# Side-chain swaps in a nanobody against ribonuclease VapC

An arginine sits on a loop of ribonuclease VapC, beside a phenylalanine and just past an acidic stretch of helix. This site is the target for a 116-residue nanobody. All structures and outcomes here come from computation and have not been checked by experiment.

Target sequence: MTVIVDAAPLVALGDARDPQHDAILGILEAEAGRLVVPAPVTAEVDHLLRRHGGPQAARRFLEDLVEARFDVPTLSRDEYEMALATHNKYADLDLGLADLSVVVLAYRYRTRRLLTFDDRHFRTVEPLQGGTFSLFPADA

Starting nanobody: EVQLVESGGGLVQAGGSLRLSCAASGSIPRINAMGWYRQAPGKQRVVVASITDGGNTNYSNSVKGRFTISRDNAKNTVYLQMNSLKPEDTAVYYCWLRPLLLPRYWGQGTQVTVSS

The two are predicted to dock like this:
Amino acid sequence: MTVIVDAAPLVALGDARDPQHDAILGILEAEAGRLVVPAPVTAEVDHLLRRHGGPQAARRFLEDLVEARFDVPTLSRDEYEMALATHNKYADLDLGLADLSVVVLAYRYRTRRLLTFDDRHFRTVEPLQGGTFSLFPADA
Amino acid sequence: EVQLVESGGGLVQAGGSLRLSCAASGSIPRINAMGWYRQAPGKQRVVVASITDGGNTNYSNSVKGRFTISRDNAKNTVYLQMNSLKPEDTAVYYCWLRPLLLPRYWGQGTQVTVSS
Repeated sequence: MTVIVDAAPLVALGDARDPQHDAILGILEAEAGRLVVPAPVTAEVDHLLRRHGGPQAARRFLEDLVEARFDVPTLSRDEYEMALATHNKYADLDLGLADLSVVVLAYRYRTRRLLTFDDRHFRTVEPLQGGTFSLFPADA
Repeated sequence: EVQLVESGGGLVQAGGSLRLSCAASGSIPRINAMGWYRQAPGKQRVVVASITDGGNTNYSNSVKGRFTISRDNAKNTVYLQMNSLKPEDTAVYYCWLRPLLLPRYWGQGTQVTVSS
């Protein structure tokens, strides 16, 4: 199954001492399928891994990207228009590009499954195809 | 912790074959890659081949077509079939396991010597 991946869970996965590490690993092992990291999210992952674990943690993320451990799509021009429309619909949340890319790519990949700790945003924002997001690990 | 035990190294004539094995034990995260690096005398350790838990493989250009990496997930064991060996393949071969986003674990290495 396809899961759209936010930065914070990947940062937790990259630190075996993180209290959420085992929960994230368990979700990924149970969700035998495609891990999709939006290209805008990768910069955030790199920054946070470097801040928390130094240059070696960031290097390991680059190695995983080279090994194609994730699908890392960019947004098309039309998808940036969808992101802007979503931003405007939820103006009070002031959604950033990384969060918007998660919403838009969930629509492209026909999934409501997100790996994220951001309940505040993703409990409020509706999937573009309707329904509600399933937020892992919380909804497991 | 993860422990890696390598086997299958040795002395072989050029053109021959060897099969390396590396068994992992301990607390092994299921999402990982395993593989081989080698270090020739006086040289830096360089990549040989890797394989993910899902079966995706990568090879260095120097071994493509001659070496085949495979794994048995039930046994947490990685294999390197080395065919058409050349003297340039002489090195210590190190098995490794890398959990997603975490540091590698390394084996102690096994010597492969290819005589001309």

Numbering is sequential along each chain, with no antibody scheme. Each candidate carries swaps in the nanobody and is compared with the incumbent, the best design so far.

## Leu100Glu and Leu101Asn

In CDR3, Leu100 lies against target Leu13, Asp64, Arg69 and Phe70. Leu101 contacts target Leu10, Leu13, Gly14 and Phe61, and its backbone hydrogen-bonds to Arg60 and Asp64. The candidate ranks far lower, with no reliable pose. Burying polar groups in this largely hydrophobic patch is probably costly.

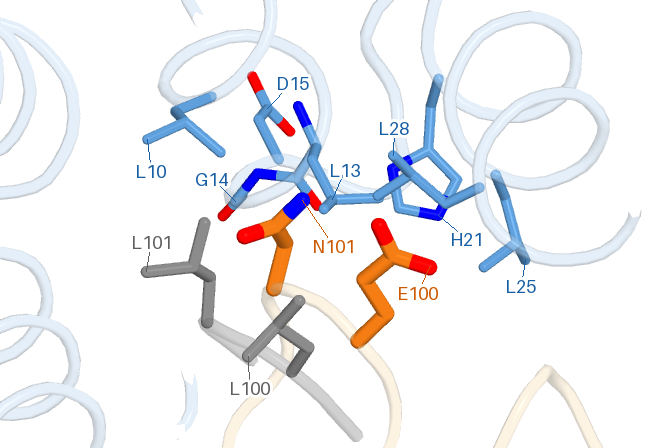
Leu100Glu and Leu101Asn, overlaid on the earlier pose near target Leu10, Leu13 and Gly14, with old side chains gray, new ones orange and target residues blue. In every panel, a dashed line is a polar contact in that particular model; the text goes by what most predictions agree on, which may be fewer bonds.

## Arg98Thr and Leu101Val

Arg98 in CDR3 forms salt bridges with target Asp64 and Glu67, while Leu101 occupies the hydrophobic patch. This pair is expected to reduce affinity sharply, and its placement is uncertain. Threonine lacks the charge and valine has less reach than leucine, so either could be responsible.

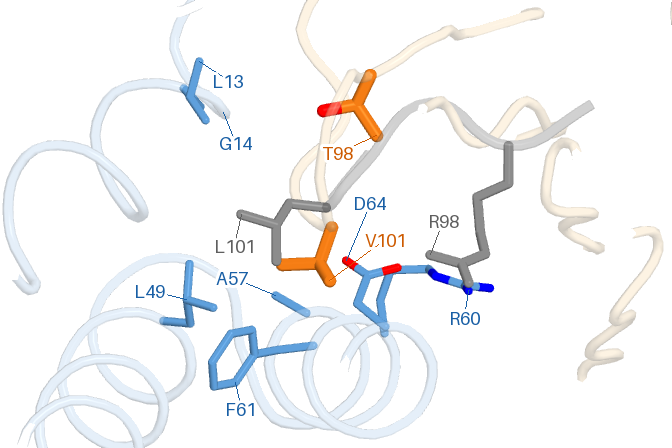
Arg98Thr and Leu101Val near target Leu13, Phe61 and Asp64.

## Ile31Val and Leu100Glu

Ile31 in CDR1 rests on target Leu28 and Glu29, and Leu100 meets target Leu13 and Phe70. The result ranks far below the incumbent and does not dock convincingly. Valine only removes a methyl group, so suspicion falls on the glutamate, placed among hydrophobic residues and near target Asp64.

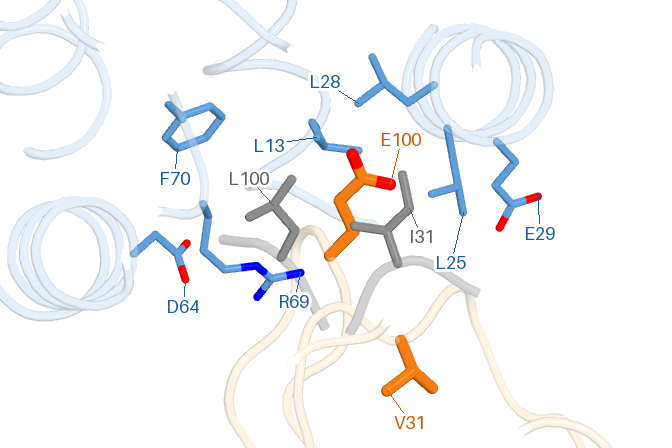
Ile31Val and Leu100Glu, overlaid on the earlier pose near target Leu28, Asp64 and Phe70.

## Arg98Gln and Pro103Met

Arg98 pairs with the acidic helix, and Pro103 in CDR3 leans on target Arg60. Predicted affinity falls steeply, and no dependable pose emerges. Glutamine can hydrogen-bond but cannot form salt bridges, and losing proline may loosen the loop.

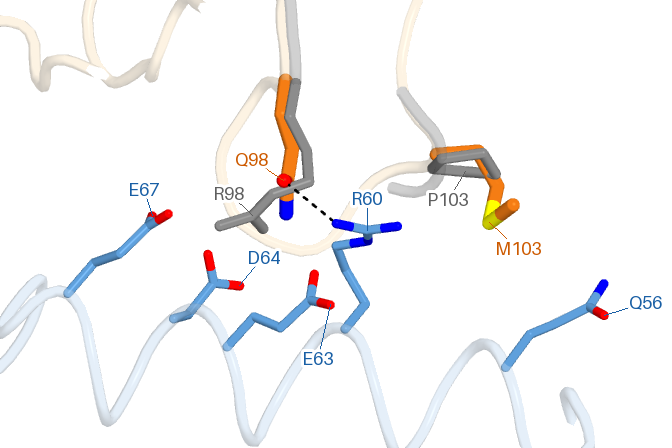
Arg98Gln and Pro103Met near target Arg60, Asp64 and Glu67.

## Arg98Tyr and Pro103Ile

Bulky, uncharged residues now replace Arg98, the partner of target Asp64 and Glu67, and Pro103, the neighbor of target Arg60. This candidate also ranks far lower, without a settled pose. Added surface apparently cannot make up for the missing charge, the missing proline or both.

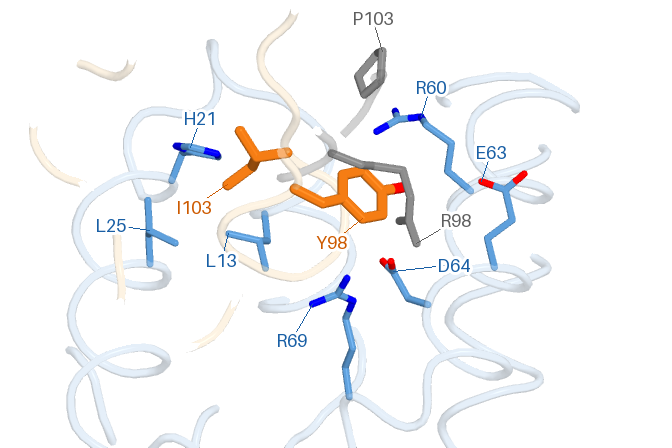
Arg98Tyr and Pro103Ile near target Arg60, Glu63 and Asp64.

## Leu100Val and Leu101Thr

Both leucines, which together cover target Leu13, Phe61 and Phe70, become shorter, beta-branched residues. A large reduction in affinity is expected, and the binding mode is unresolved. Filling this patch plausibly takes length as well as hydrophobicity.

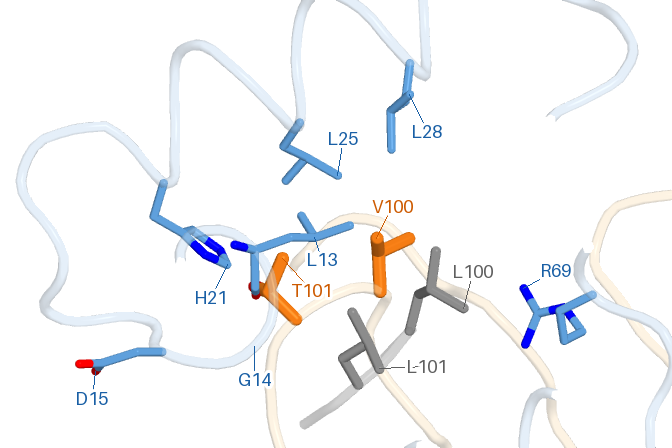
Leu100Val and Leu101Thr, overlaid on the earlier pose near target Leu13, Gly14 and Arg69.

## Pro29Lys and Gly54Arg

Pro29 in CDR1 only grazes target Leu25 and Glu29, and Gly54 in CDR2 has no consistent contact. The candidate ranks higher and becomes the incumbent. Lys29 lies against target Leu25, while Arg54 hydrogen-bonds to the backbone of target Glu31, Ala32 and Gly33. Both add contacts where there was little to lose, and their charges may suit the nearby glutamates, though their contributions cannot be separated.

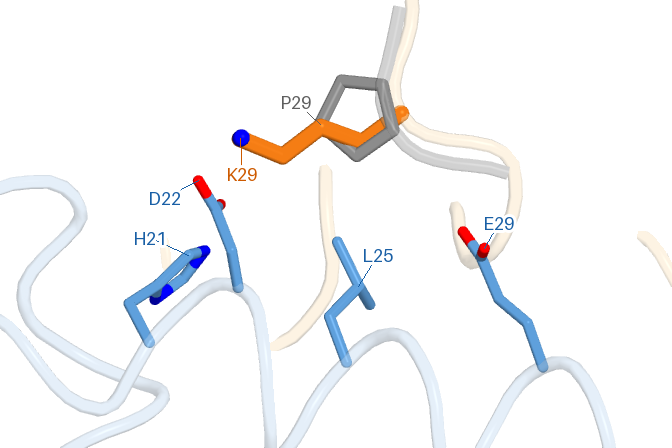
Pro29Lys near target Asp22, Leu25 and Glu29.

## Arg98Pro and Leu102Met

In the new incumbent, Arg98 bridges to target Glu63, Asp64 and Glu67. Leu102 in CDR3 contacts target Gly14, Asp15, Ala16 and His21. The swaps rank far lower and leave no trustworthy pose. Proline removes the charge and constrains the backbone, a likelier cause than the milder methionine swap.

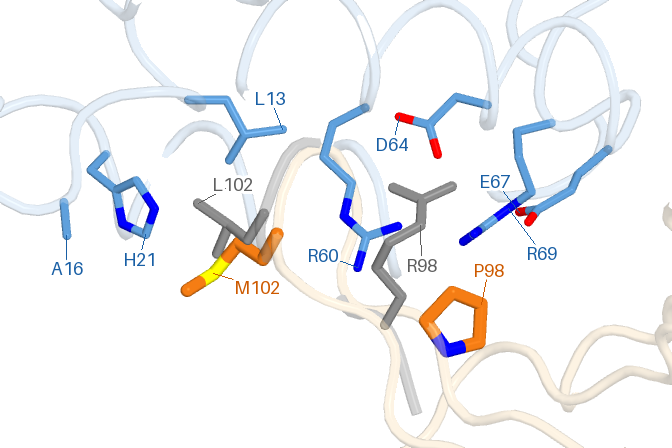
Arg98Pro and Leu102Met near target His21, Asp64 and Glu67.

## Asn32Trp and Leu102Ile

Asn32 in CDR1 brushes target Arg69, and Leu102 sits by target Gly14 and His21. Affinity is expected to drop substantially, with no credible docking. Tryptophan may crowd the interface, or isoleucine's branching may disturb CDR3, but the contacts do not settle the matter.

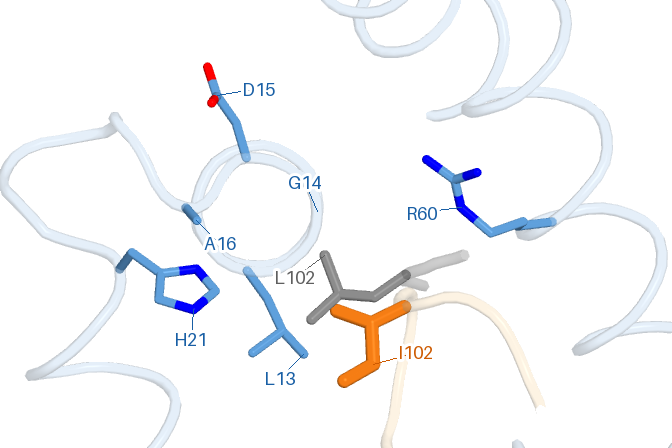
Leu102Ile near target Gly14, Ala16 and His21.

## Ile31Asn and Asn58Ile

Ile31 lies on target Leu28 and Glu29, while Asn58 in CDR2 skims target Val66 and Glu67. This pair is expected to enhance affinity and takes over as incumbent. Asn31 hydrogen-bonds to the backbone of target Leu28 and, through its own backbone, to target Arg69. Ile58 settles against target Glu67.

Contacts around target Arg69 reorganize. It loses Thr52 and its salt bridge with Asp53, but gains packing from nanobody Ala33 and a backbone hydrogen bond with Arg98, despite their like charges. Arg54 also releases target Gly33. The new hydrogen bonds and packing may outweigh these losses.

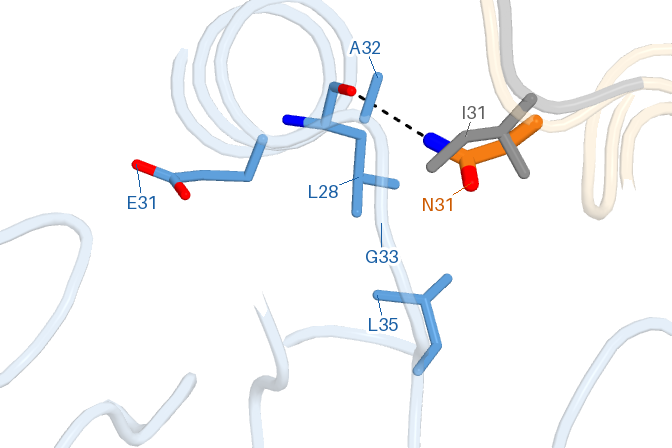
Ile31Asn near target Leu28, Glu31 and Leu35, with the old nanobody overlaid on the new pose.

## Leu102Tyr and Arg104Lys

Leu102 now only skirts target Leu13, His21, Leu25 and Arg60, while Arg104 in CDR3 forms salt bridges with target Glu63 and Glu67. The candidate ranks higher, and both swaps carry forward. Lys104 keeps both bridges, and Tyr102 just brushes target Arg60.

Leu101 gains contact with target Gly14 but loses its hydrogen bond to Arg60. Ile58 eases off target Glu67, and Arg98 loses its bridge to target Glu63. These shifts do not clearly explain the gain.

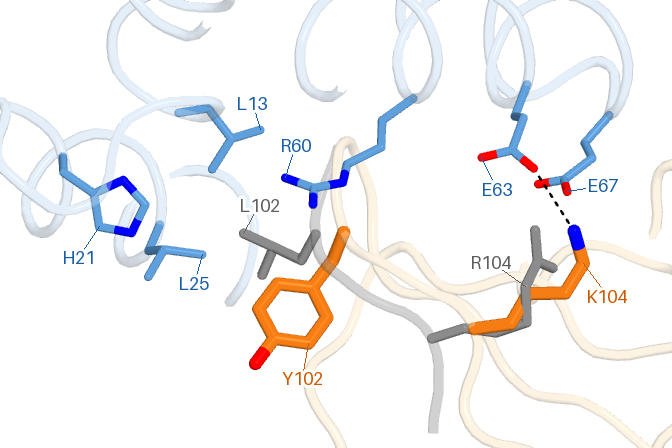
Leu102Tyr and Arg104Lys near target Arg60, Glu63 and Glu67.

## Thr52Met and Trp96Arg

Thr52 in CDR2 lightly touches target Glu67, Ala68 and Arg69, and Trp96 at the base of CDR3 lies against target Glu67. The ranking falls a long way. Met52 contacts target Arg69, Arg96 bridges to target Glu67, and Arg98 regains its bridge to target Glu63. However, Asn56 loses a hydrogen bond to the backbone of target Ala68. The extra salt bridges may not repay that loss and the removal of an aromatic ring that could support CDR3.

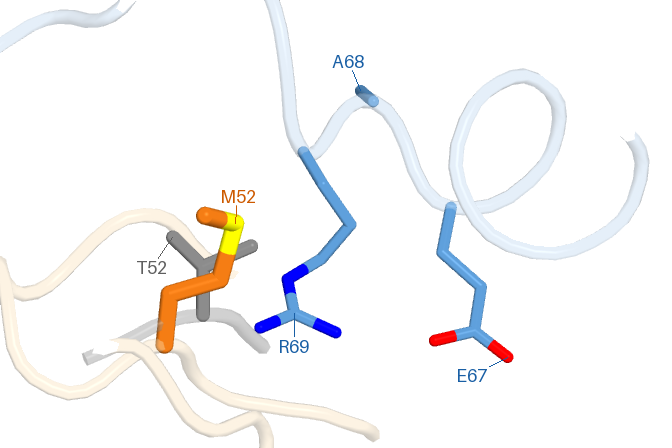
Thr52Met near target Glu67, Ala68 and Arg69.

## Asn31Gly and Thr52Leu

Asn31 hydrogen-bonds to the backbone of target Leu28 and Glu31, while Thr52 sits loosely by target Arg69. The candidate ranks lower, so the incumbent stays. Gly31 keeps only the backbone bond to target Arg69. Leu52 and Ile58 gain packing on target Arg69 and Glu67 respectively, but Asn56 again loses target Ala68. Lost hydrogen bonds are the likely cost, and a larger residue at 52 may displace Asn56.

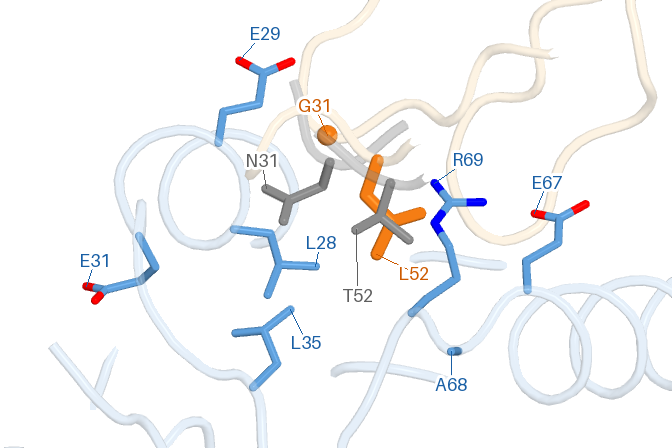
Asn31Gly and Thr52Leu near target Leu28, Glu31 and Arg69.

## Lys29Tyr and Ile58Asn

Lys29 rests on target Leu25, and Ile58 makes glancing contact with target Val66, Glu67 and Ala68. These swaps are expected to reduce affinity greatly. Tyr29 still meets target Leu25, while the restored Asn58 has no lasting contact. Losing a positive charge near target Glu29 may matter, but such small contact changes hardly account for the size of the drop.

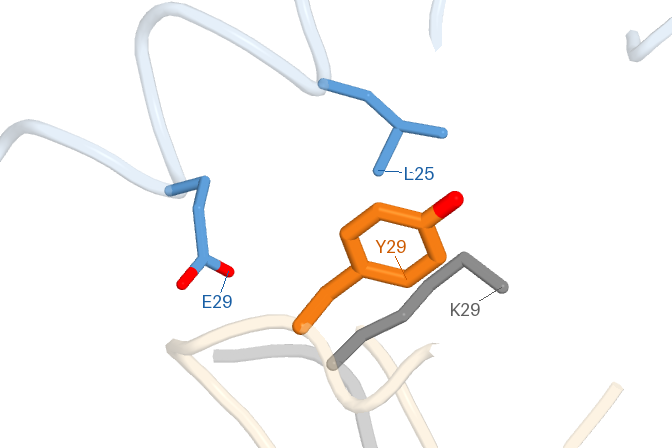
Lys29Tyr near target Leu25 and Glu29.

## Arg98Trp and Pro99Gln

Arg98 bridges to target Asp64 and Glu67, lies along Glu63 and hydrogen-bonds through its backbone to Arg69. Pro99 in CDR3 only grazes target Arg69. The candidate ranks far lower and cannot be placed reliably. Tryptophan avoids the like-charge encounter with target Arg69 but forfeits the salt bridges, and glutamine may relax the loop.

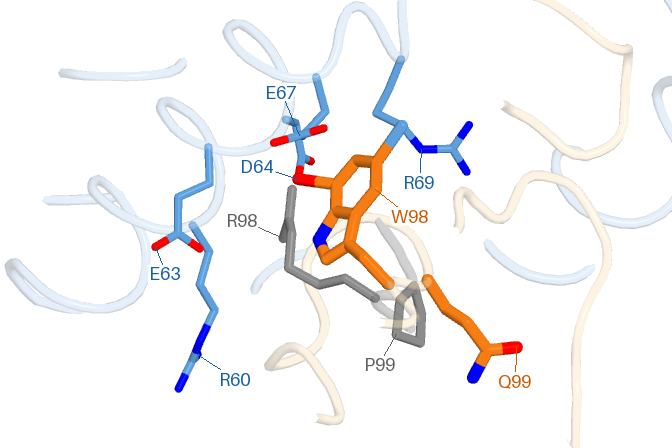
Arg98Trp and Pro99Gln near target Asp64, Glu67 and Arg69.

## The best design

The final incumbent carries Pro29Lys, Ile31Asn, Gly54Arg, Asn58Ile, Leu102Tyr and Arg104Lys. It ranks far higher than the start, and its predicted interface is moderately confident.

Final nanobody: EVQLVESGGGLVQAGGSLRLSCAASGSIKRNNAMGWYRQAPGKQRVVVASITDRGNTIYSNSVKGRFTISRDNAKNTVYLQMNSLKPEDTAVYYCWLRPLLYPKYWGQGTQVTVSS

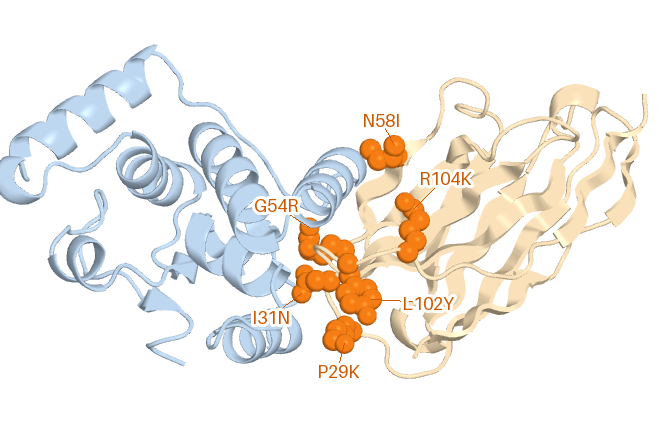
The final complex, with the target pale blue, the nanobody pale orange and side chains that differ from the start as orange spheres.

## What this target wants

Every swap comes paired with another, so preferences at single positions are inferences. The predictions favor a CDR3 core of Leu100 and Leu101 against target Leu10, Leu13, Phe61 and Phe70. Beside it, they favor positive charge at Arg98 and Lys104 facing target Glu63, Asp64 and Glu67, with Trp96 packed alongside.

At the edges, they favor hydrogen bonds to the target backbone from Arg30, Asn31, Arg54 and Asn56. In the final pose, Arg54 lies on target Gly33 and bonds to the backbone of Arg69. Lys29 and Ile58 appear worth keeping, and position 102 accepts tyrosine.

The predictions argue against shorter or polar residues at 100 and 101, uncharged residues at 98, bulk at 32 or 52, and arginine at 96. Replacing Pro99 or Pro103 remains suspect, although each is only ever changed together with Arg98.